Ranking minibinder variants against Group-specific protein

The target is Group-specific protein, or one domain of it: MEEIMFDPTAFDNLKVIVEGAVYDFDLHGDILVTDRKDMMDLASLSRIYHISFQLTEPFEPLVEATFSLSVDAKNLSGEILEVPQFTPGCEMKLAFSFPLEQPEVKCEEIETLMRSIWGKERMIMQKVSYEYNKQAISYHNKVEVLFQKAITEDHVDDLIAVISHMIETVRTIQHFLQK

The starting binder is: MTERQRRRIERLRLFAYRAAYDVVFAVRGDPRLKRKFKEVARAIREDPNFDVGVLEALRREFEGDPELAPLLRRTLRARRLLARAQARAR

Predicted complex (target, then binder):
């Protein structure tokens, strides 16, 4: 037992690293953590961790960022048994949530913006929603950045950089929305 | 200090830091308490001379709080383990 950063599973090790990086930014005054969840789905034997944050200074419209890490029984079993059809490691997903006006105009611009930040080959998904029976329609957008590569313990430094990059993405989205 | 001792000390510091942050999160709705416990968490992360007596006083102050008492006891225990490991490395 030589290093505390190497728990029995990649999921636990990566979670600890992400938590540390996010907490460092919160304690330095850059962000406020708004939610933490570590969930187990017993039906599928999957585990999902997410942590959400926003900038410390309240800028309107408010943008909330979420880092998500997940693993299921197949991927965990594949790591232990080295079965070729299972992908070892964890799935990473990033999300950015904010109110949005004129989604029919803005969503294409947001997709272009997100690809300029995260790479033009990156899978970007947007889910626009509104409350049906409200007198004034107010849209909400959830932008997801999807990564096709499994995340392993070899990506530790990359995860710390991802958190920093998410903070800059929040700033960029807020500036875009204020235009 | 050996490489093994260094790794153990860093592991124990991370455990204490995470425990301290759980207190920060629990009091996030009270700006005065959040500020106080943020300073404590930062000190655990960064100050090797952090006075454990500060945590002991806080544990006593909040002993009657069912949410904070167990979090502060865990933080104090983690910090004491770190202090013991640091002393052995000398």
């Amino acid at each position: 037992m030589e290093e505390i950063m190497f728990d029995p599973t990649a999921f636990d090790n990566l979670k600890v690293i992400v938590e540390g990086a996010v907490y460092d930014f919160d304690l330095h005054g850059d962000i406020l953590v708004t939610d933490r969840k570590d969930m187990m789905d017993l039906a599928s034997l999957s585990r999902i961790y997410h942590i959400s944050f926003q900038l410390t200074e309240p800028f309107e419209p408010l943008v909330e960022a979420t880092f998500s890490l997940s693993v299921d029984a197949k991927n965990l079993s594949g790591e232990i048994l080295e079965v070729p059809q299972f992908t070892p490691g964890c799935e990473m997903k990033l999300a950015f949530s904010f109110p949005l006006e004129q989604p029919e105009v803005k969503c294409e611009e947001i997709e272009t913006l997100m690809r300029s930040i995260w790479g033009k080959e990156r899978m970007i998904m947007q889910k626009v929603s509104y409350e049906y029976n409200k007198q004034a329609i107010s849209y909400h957008n959830k932008v997801e950045v999807l990564f096709q590569k499994a995340i392993t313990e070899d990506h530790v430094d990359d995860l710390i950089a991802v958190i920093s990059h998410m903070i800059e993405t929040v700033r960029t989205i807020q500036h875009f929305l204020q235009k | 200090m050996t490489e093994r001792q260094r790794r153990r000390i860093e592991r124990l510091r991370l455990f204490a830091y995470r425990a301290a942050y759980d207190v920060v999160f629990a009091v996030r709705g009270d700006p005065r308490l959040k500020r106080k416990f943020k300073e404590v968490a930062r000190a655990i992360r960064e100050d090797p001379n952090f006075d454990v007596g500060v945590l002991e006083a806080l544990r006593r102050e909040f002993e009657g709080d069912p949410e904070l008492a167990p979090l502060l006891r865990r933080t104090l225990r983690a910090r004491r383990l770190l202090a013991r490991a640091q002393a052995r490395a000398r």

All structures and outcomes here are predicted by a model, and none is measured in an experiment.

Candidate 1. With the starting binder as the parent sequence, what does Tyr21His + Asp22Gln do in helix 1?

Prediction: The effect is strongly negative, and no reliable pose emerges. In the parent sequence, Tyr21 lies against target Tyr23, Asp26, Leu27 and Val33 and hydrogen-bonds to Asp26, while binder Asp22 forms a salt bridge with target Arg36. The smaller ring, the lost charge or both could be responsible.

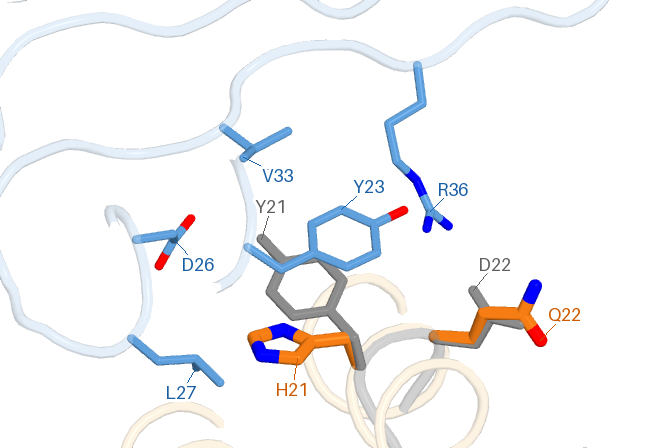
Tyr21His + Asp22Gln overlaid on the parent pose, with old side chains gray, new ones orange, and target Tyr23, Asp26, Leu27, Val33 and Arg36 blue. Each close-up shows one of several predicted models, with close polar atoms joined by dashes; a bond that most other predictions lack is treated as absent in the text.

Candidate 2. How does Lys38Phe fare in binder helix 2?

Prediction: It has a large negative effect. Binder Lys38 touches target Leu27 and engages target Asp26 through a salt bridge and a hydrogen bond to its backbone. Phenylalanine can form neither polar link, which may be why the binder's placement becomes uncertain.

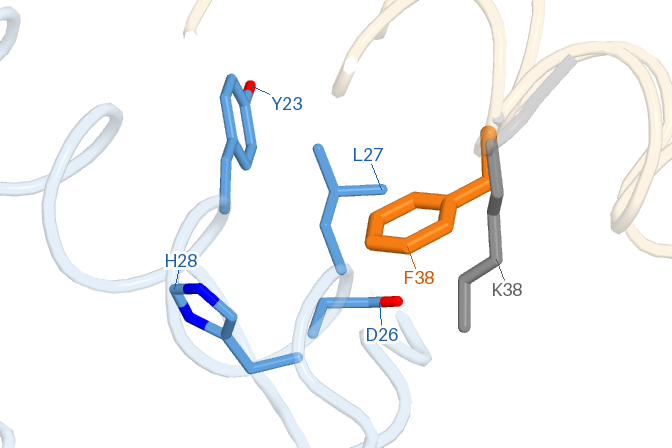
Lys38Phe overlaid on the parent pose beside target Tyr23, Asp26, Leu27 and His28.

Candidate 3. What about Lys38Tyr?

Prediction: This is also strongly negative, with no dependable pose. Tyrosine can donate a hydrogen bond, but its neutral hydroxyl apparently cannot replace a flexible, positive side chain beside target Asp26.

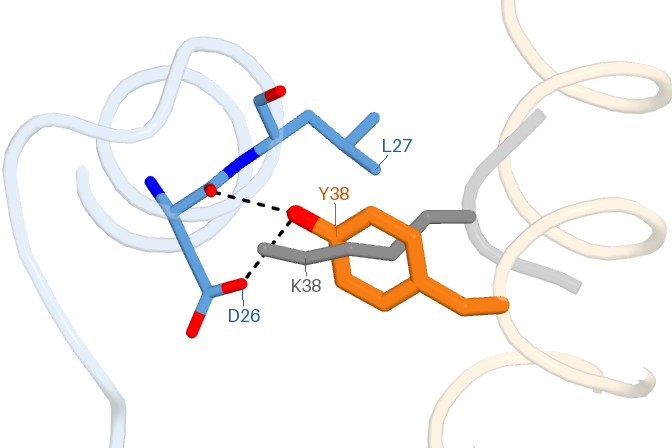
Lys38Tyr with target Asp26 and Leu27.

Candidate 4. What follows from Arg11Gln + Tyr21Phe, both in binder helix 1?

Prediction: The effect is negative. Binder Phe21 still meets target Tyr23, Asp26 and Leu27 but loses the Asp26 hydrogen bond and the Val33 contact, although binder Tyr17 gains a hydrogen bond to the target Tyr23 backbone. Binder position 11 has no stable contact before or after, so the missing hydroxyl is a plausible cause, though it is not tested alone.

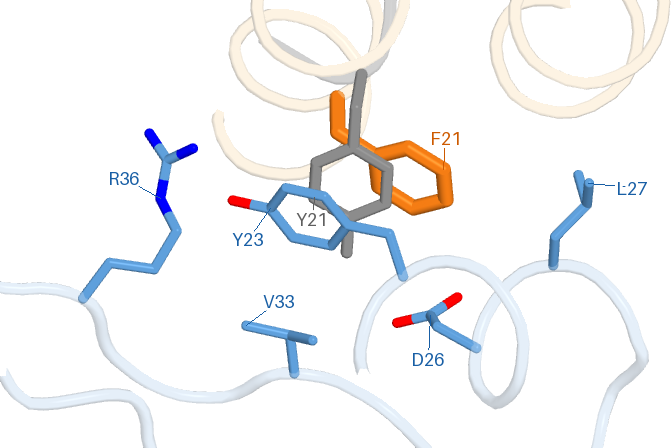
Tyr21Phe with target Tyr23, Asp26, Leu27, Val33 and Arg36.

Candidate 5. How does the binder respond to Lys38Trp?

Prediction: The result is sharply negative, and the pose is unresolved. All three aromatic replacements remove the charge facing target Asp26 and add rigid bulk, so either change could explain their shared outcome.

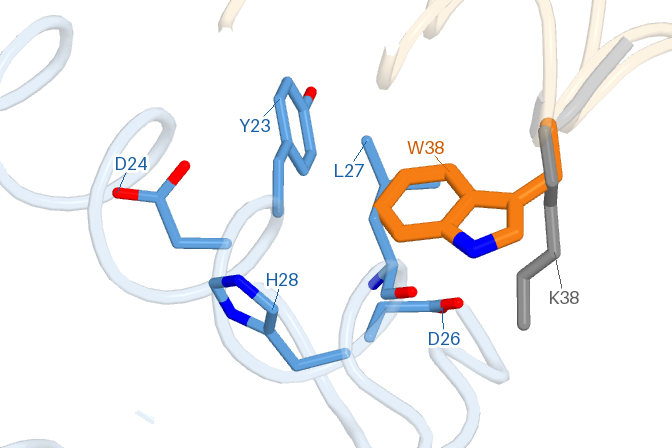
Lys38Trp overlaid on the parent pose near target Tyr23, Asp24, Asp26, Leu27 and His28.

Candidate 6. What does Arg7Lys + Arg45Tyr do across binder helices 1 and 2?

Prediction: The pair is strongly negative and yields no trustworthy pose. Binder Arg7 has no stable target contact, and lysine preserves its charge. Suspicion therefore falls more on losing the salt bridge from binder Arg45 to target Asp24, though the pair cannot establish that.

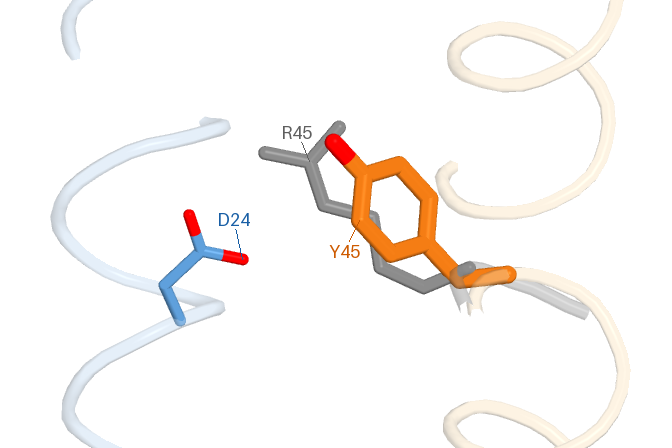
Arg45Tyr overlaid on the parent pose opposite target Asp24.

Candidate 7. What is the effect of Arg11Leu + Tyr21Val?

Prediction: It is strongly negative, leaving the binder's position uncertain. Short, branched valine probably cannot span the target surface from Tyr23 to Val33, and it has no hydroxyl for target Asp26. Removing binder Arg11 may also contribute.

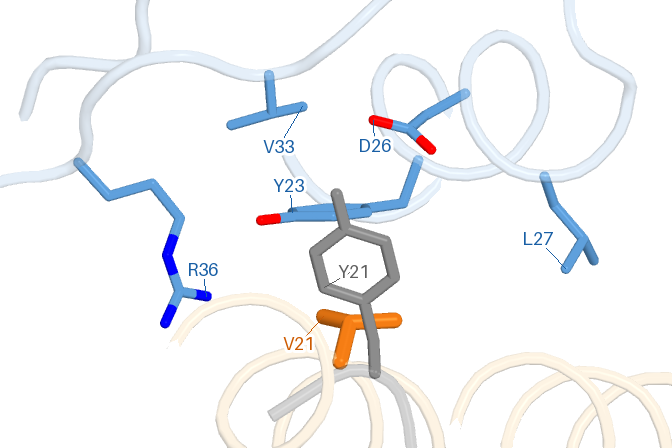
Tyr21Val with target Tyr23, Asp26, Leu27, Val33 and Arg36.

Candidate 8. How does Leu12Trp + Tyr21Val compare with the parent sequence?

Prediction: Another large negative effect results, without a reliable pose. Binder Leu12, in helix 1, makes no lasting target contact. Tyr21Val is common to this candidate and the previous one, which implicates it without isolating it.

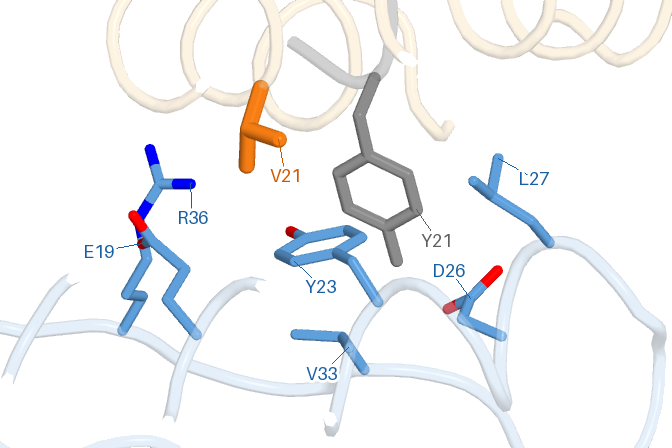
Tyr21Val with target Glu19, Tyr23, Asp26, Leu27, Val33 and Arg36.

Candidate 9. What does Phe25Trp do in binder helix 1?

Prediction: The effect is strongly positive. Binder Phe25 rests against Val33 and Arg36 on a target strand, and Trp25 keeps both while adding target Thr34 and Asp35. The larger indole probably helps by covering more of the strand. This candidate becomes the parent sequence.

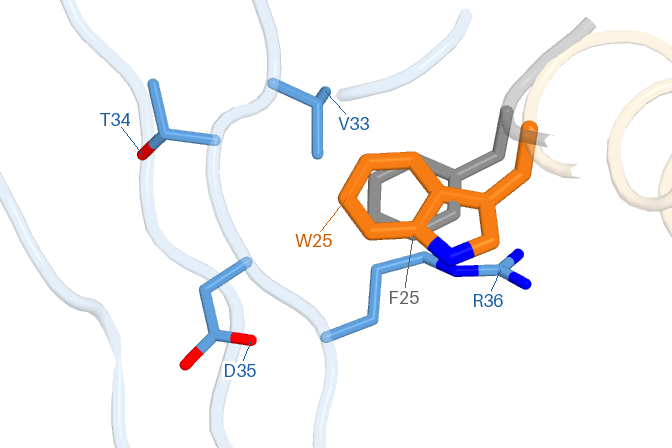
Phe25Trp with target Val33, Thr34, Asp35 and Arg36.

Candidate 10. What follows from Tyr21Trp + Leu81Arg, in binder helices 1 and 4?

Prediction: Together they have a positive effect. Binder Trp21 keeps the packing against target Tyr23, Asp26 and Leu27 but loses the Asp26 hydrogen bond. Binder Arg81 just grazes target Glu3, whereas leucine had no stable contact, and binder Phe15 now meets target Val16. This comparison alone cannot divide the credit, and both edits enter the parent sequence.

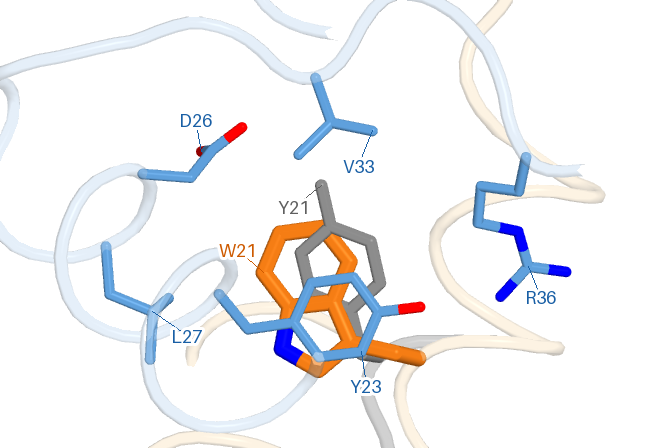
Tyr21Trp with target Tyr23, Asp26, Leu27, Val33 and Arg36.

Candidate 11. How does Arg45Glu fare in binder helix 2?

Prediction: The outcome is strongly negative, with no credible pose. Binder Arg45 pairs with target Asp24, so reversing its charge probably turns attraction into repulsion. A need for positive charge here also fits candidate 6.

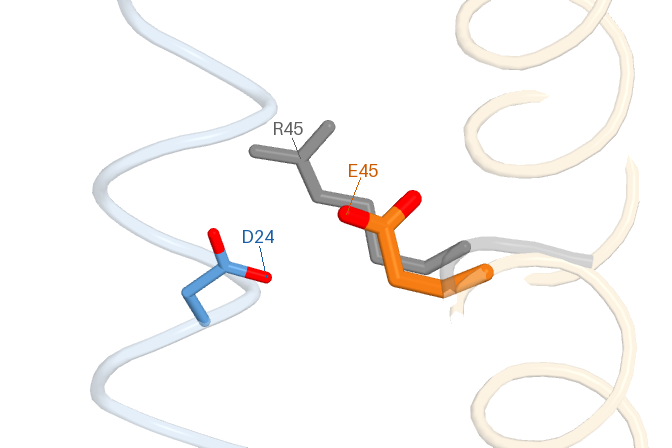
Arg45Glu with target Asp24.

Candidate 12. What happens with Trp21Tyr, which restores the starting residue?

Prediction: The effect is positive. Binder Tyr21 retains target Tyr23, Asp26 and Leu27, adds Arg36 and recovers the Asp26 hydrogen bond. Elsewhere, binder Arg11 gains packing against target Ile17, and binder Arg18 against target Lys15 and Val16. This becomes the parent sequence. It differs from candidate 9 only by Leu81Arg, so that edit appears to account for the gain in candidate 10, although its faint contact does not explain why.

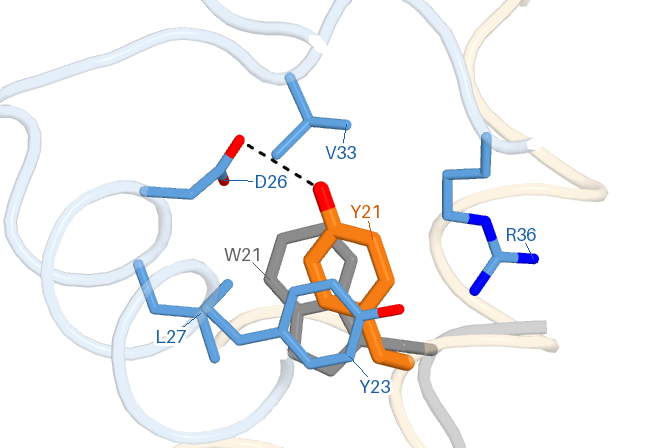
Trp21Tyr with target Tyr23, Asp26, Leu27, Val33 and Arg36.

Candidate 13. What does Arg11Leu do on its own?

Prediction: It has a large negative effect, and the pose becomes unreliable. Although unengaged in the starting design, binder Arg11 now lies against target Asn13 and Ile17, hydrogen-bonds to Asn13 and forms a salt bridge with Glu153 in a target loop. Leucine offers hydrophobic surface, but the site probably needs arginine's reach and polar tip.

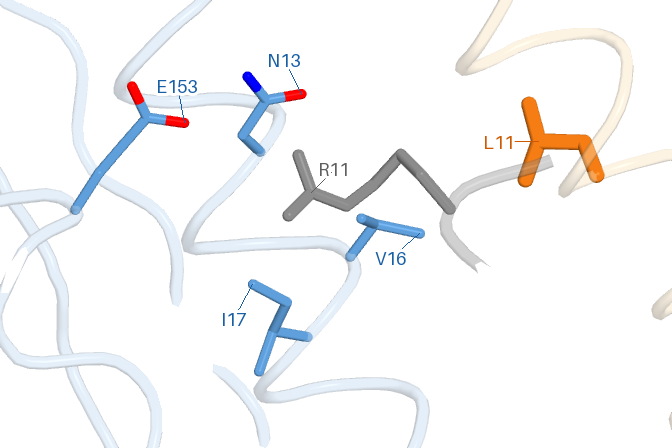
Arg11Leu overlaid on the parent pose near target Asn13, Val16, Ile17 and Glu153.

Candidate 14. How does the binder respond to Arg18Trp in helix 1?

Prediction: The effect is sharply negative. Binder Arg18 forms salt bridges with target Asp12 and Glu19 and touches Val16 and the similarly charged Lys15. Trp18 still meets target Lys15 and hydrogen-bonds to Glu19, but both bridges and the Val16 contact disappear. Binder Arg11 and Leu14 also lose packing against target Ile17, as does binder Tyr21 against target Asp26. New hydrogen bonds from binder Lys38 and Arg42 to the target backbone apparently do not compensate.

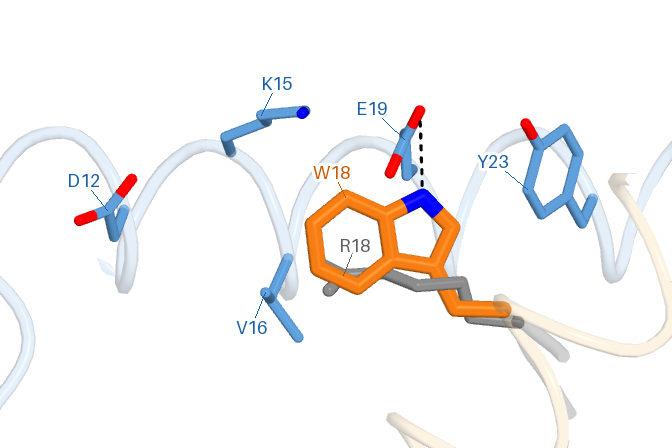
Arg18Trp with target Asp12, Lys15, Val16, Glu19 and Tyr23.

Candidate 15. What is the effect of Arg18Pro + Arg45Val?

Prediction: It is strongly negative, with no dependable placement. The edits remove the binder's salt-bridge partners for target Asp12, Glu19 and Asp24, and proline may also distort helix 1. Their separate contributions are unknown.

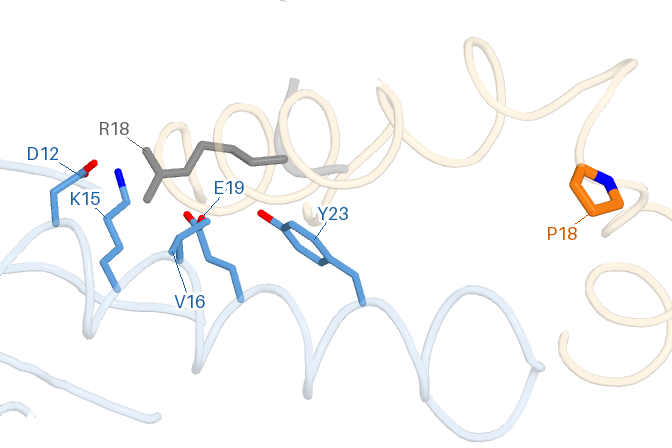
Arg18Pro overlaid on the parent pose near target Asp12, Lys15, Val16, Glu19 and Tyr23.

Candidate 16. What does Tyr17Glu do in binder helix 1?

Prediction: A large negative effect follows. Binder Tyr17 nestles against target Gly20, Tyr23 and Leu27, hydrogen-bonding to Asp24 and to the backbone of Tyr23 and Asp24. Glu17 touches only target Val16, and the pose shifts. Binder Arg11 trades target Asn13 and Ile17 contacts for a salt bridge with target Asp7, while binder Arg18 approaches the like charge of target Arg47. Losing the ring and placing an acid near target Asp24 probably both matter.

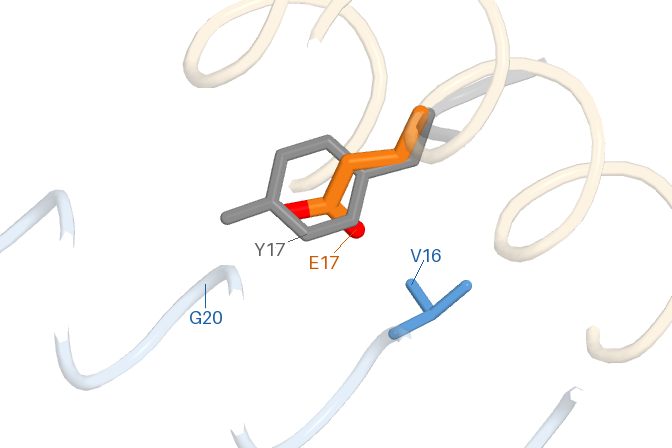
Tyr17Glu with target Val16 and Gly20, the parent binder overlaid on the new pose.

The best design overall is candidate 12, the starting binder with Phe25Trp + Leu81Arg: MTERQRRRIERLRLFAYRAAYDVVWAVRGDPRLKRKFKEVARAIREDPNFDVGVLEALRREFEGDPELAPLLRRTLRARRRLARAQARAR

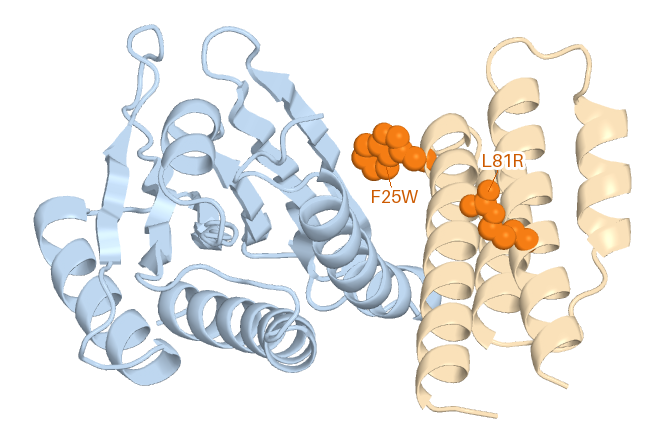
The final complex, with the target pale blue, the binder pale orange, and binder Trp25 and Arg81 as orange spheres.

The predictions favor a binder whose helix 1 presents aromatic rings to the target. Tyr17 and Tyr21 combine packing around target Tyr23 and Leu27 with hydrogen bonds to target Asp24 and Asp26, while the broad ring of Trp25 covers the target strand from Val33 to Arg36.

Around these rings, they favor long, positive binder side chains: Arg11 for target Asn13 and Glu153, Arg18 for target Asp12 and Glu19, and Arg45 for target Asp24. Binder Lys38 is preferred to aromatics, although in the final model it only touches target Leu27, and binder Arg81 appears helpful for unclear reasons. Binder Asp22 pairs with target Arg36, and binder Leu14 and Phe15 cover target Val16, but none of these is tested alone. The predictions argue against acids at binder positions 17 and 45, against hydrophobic replacements for the interface arginines at 11, 18 and 45, and against giving up tyrosine at position 21.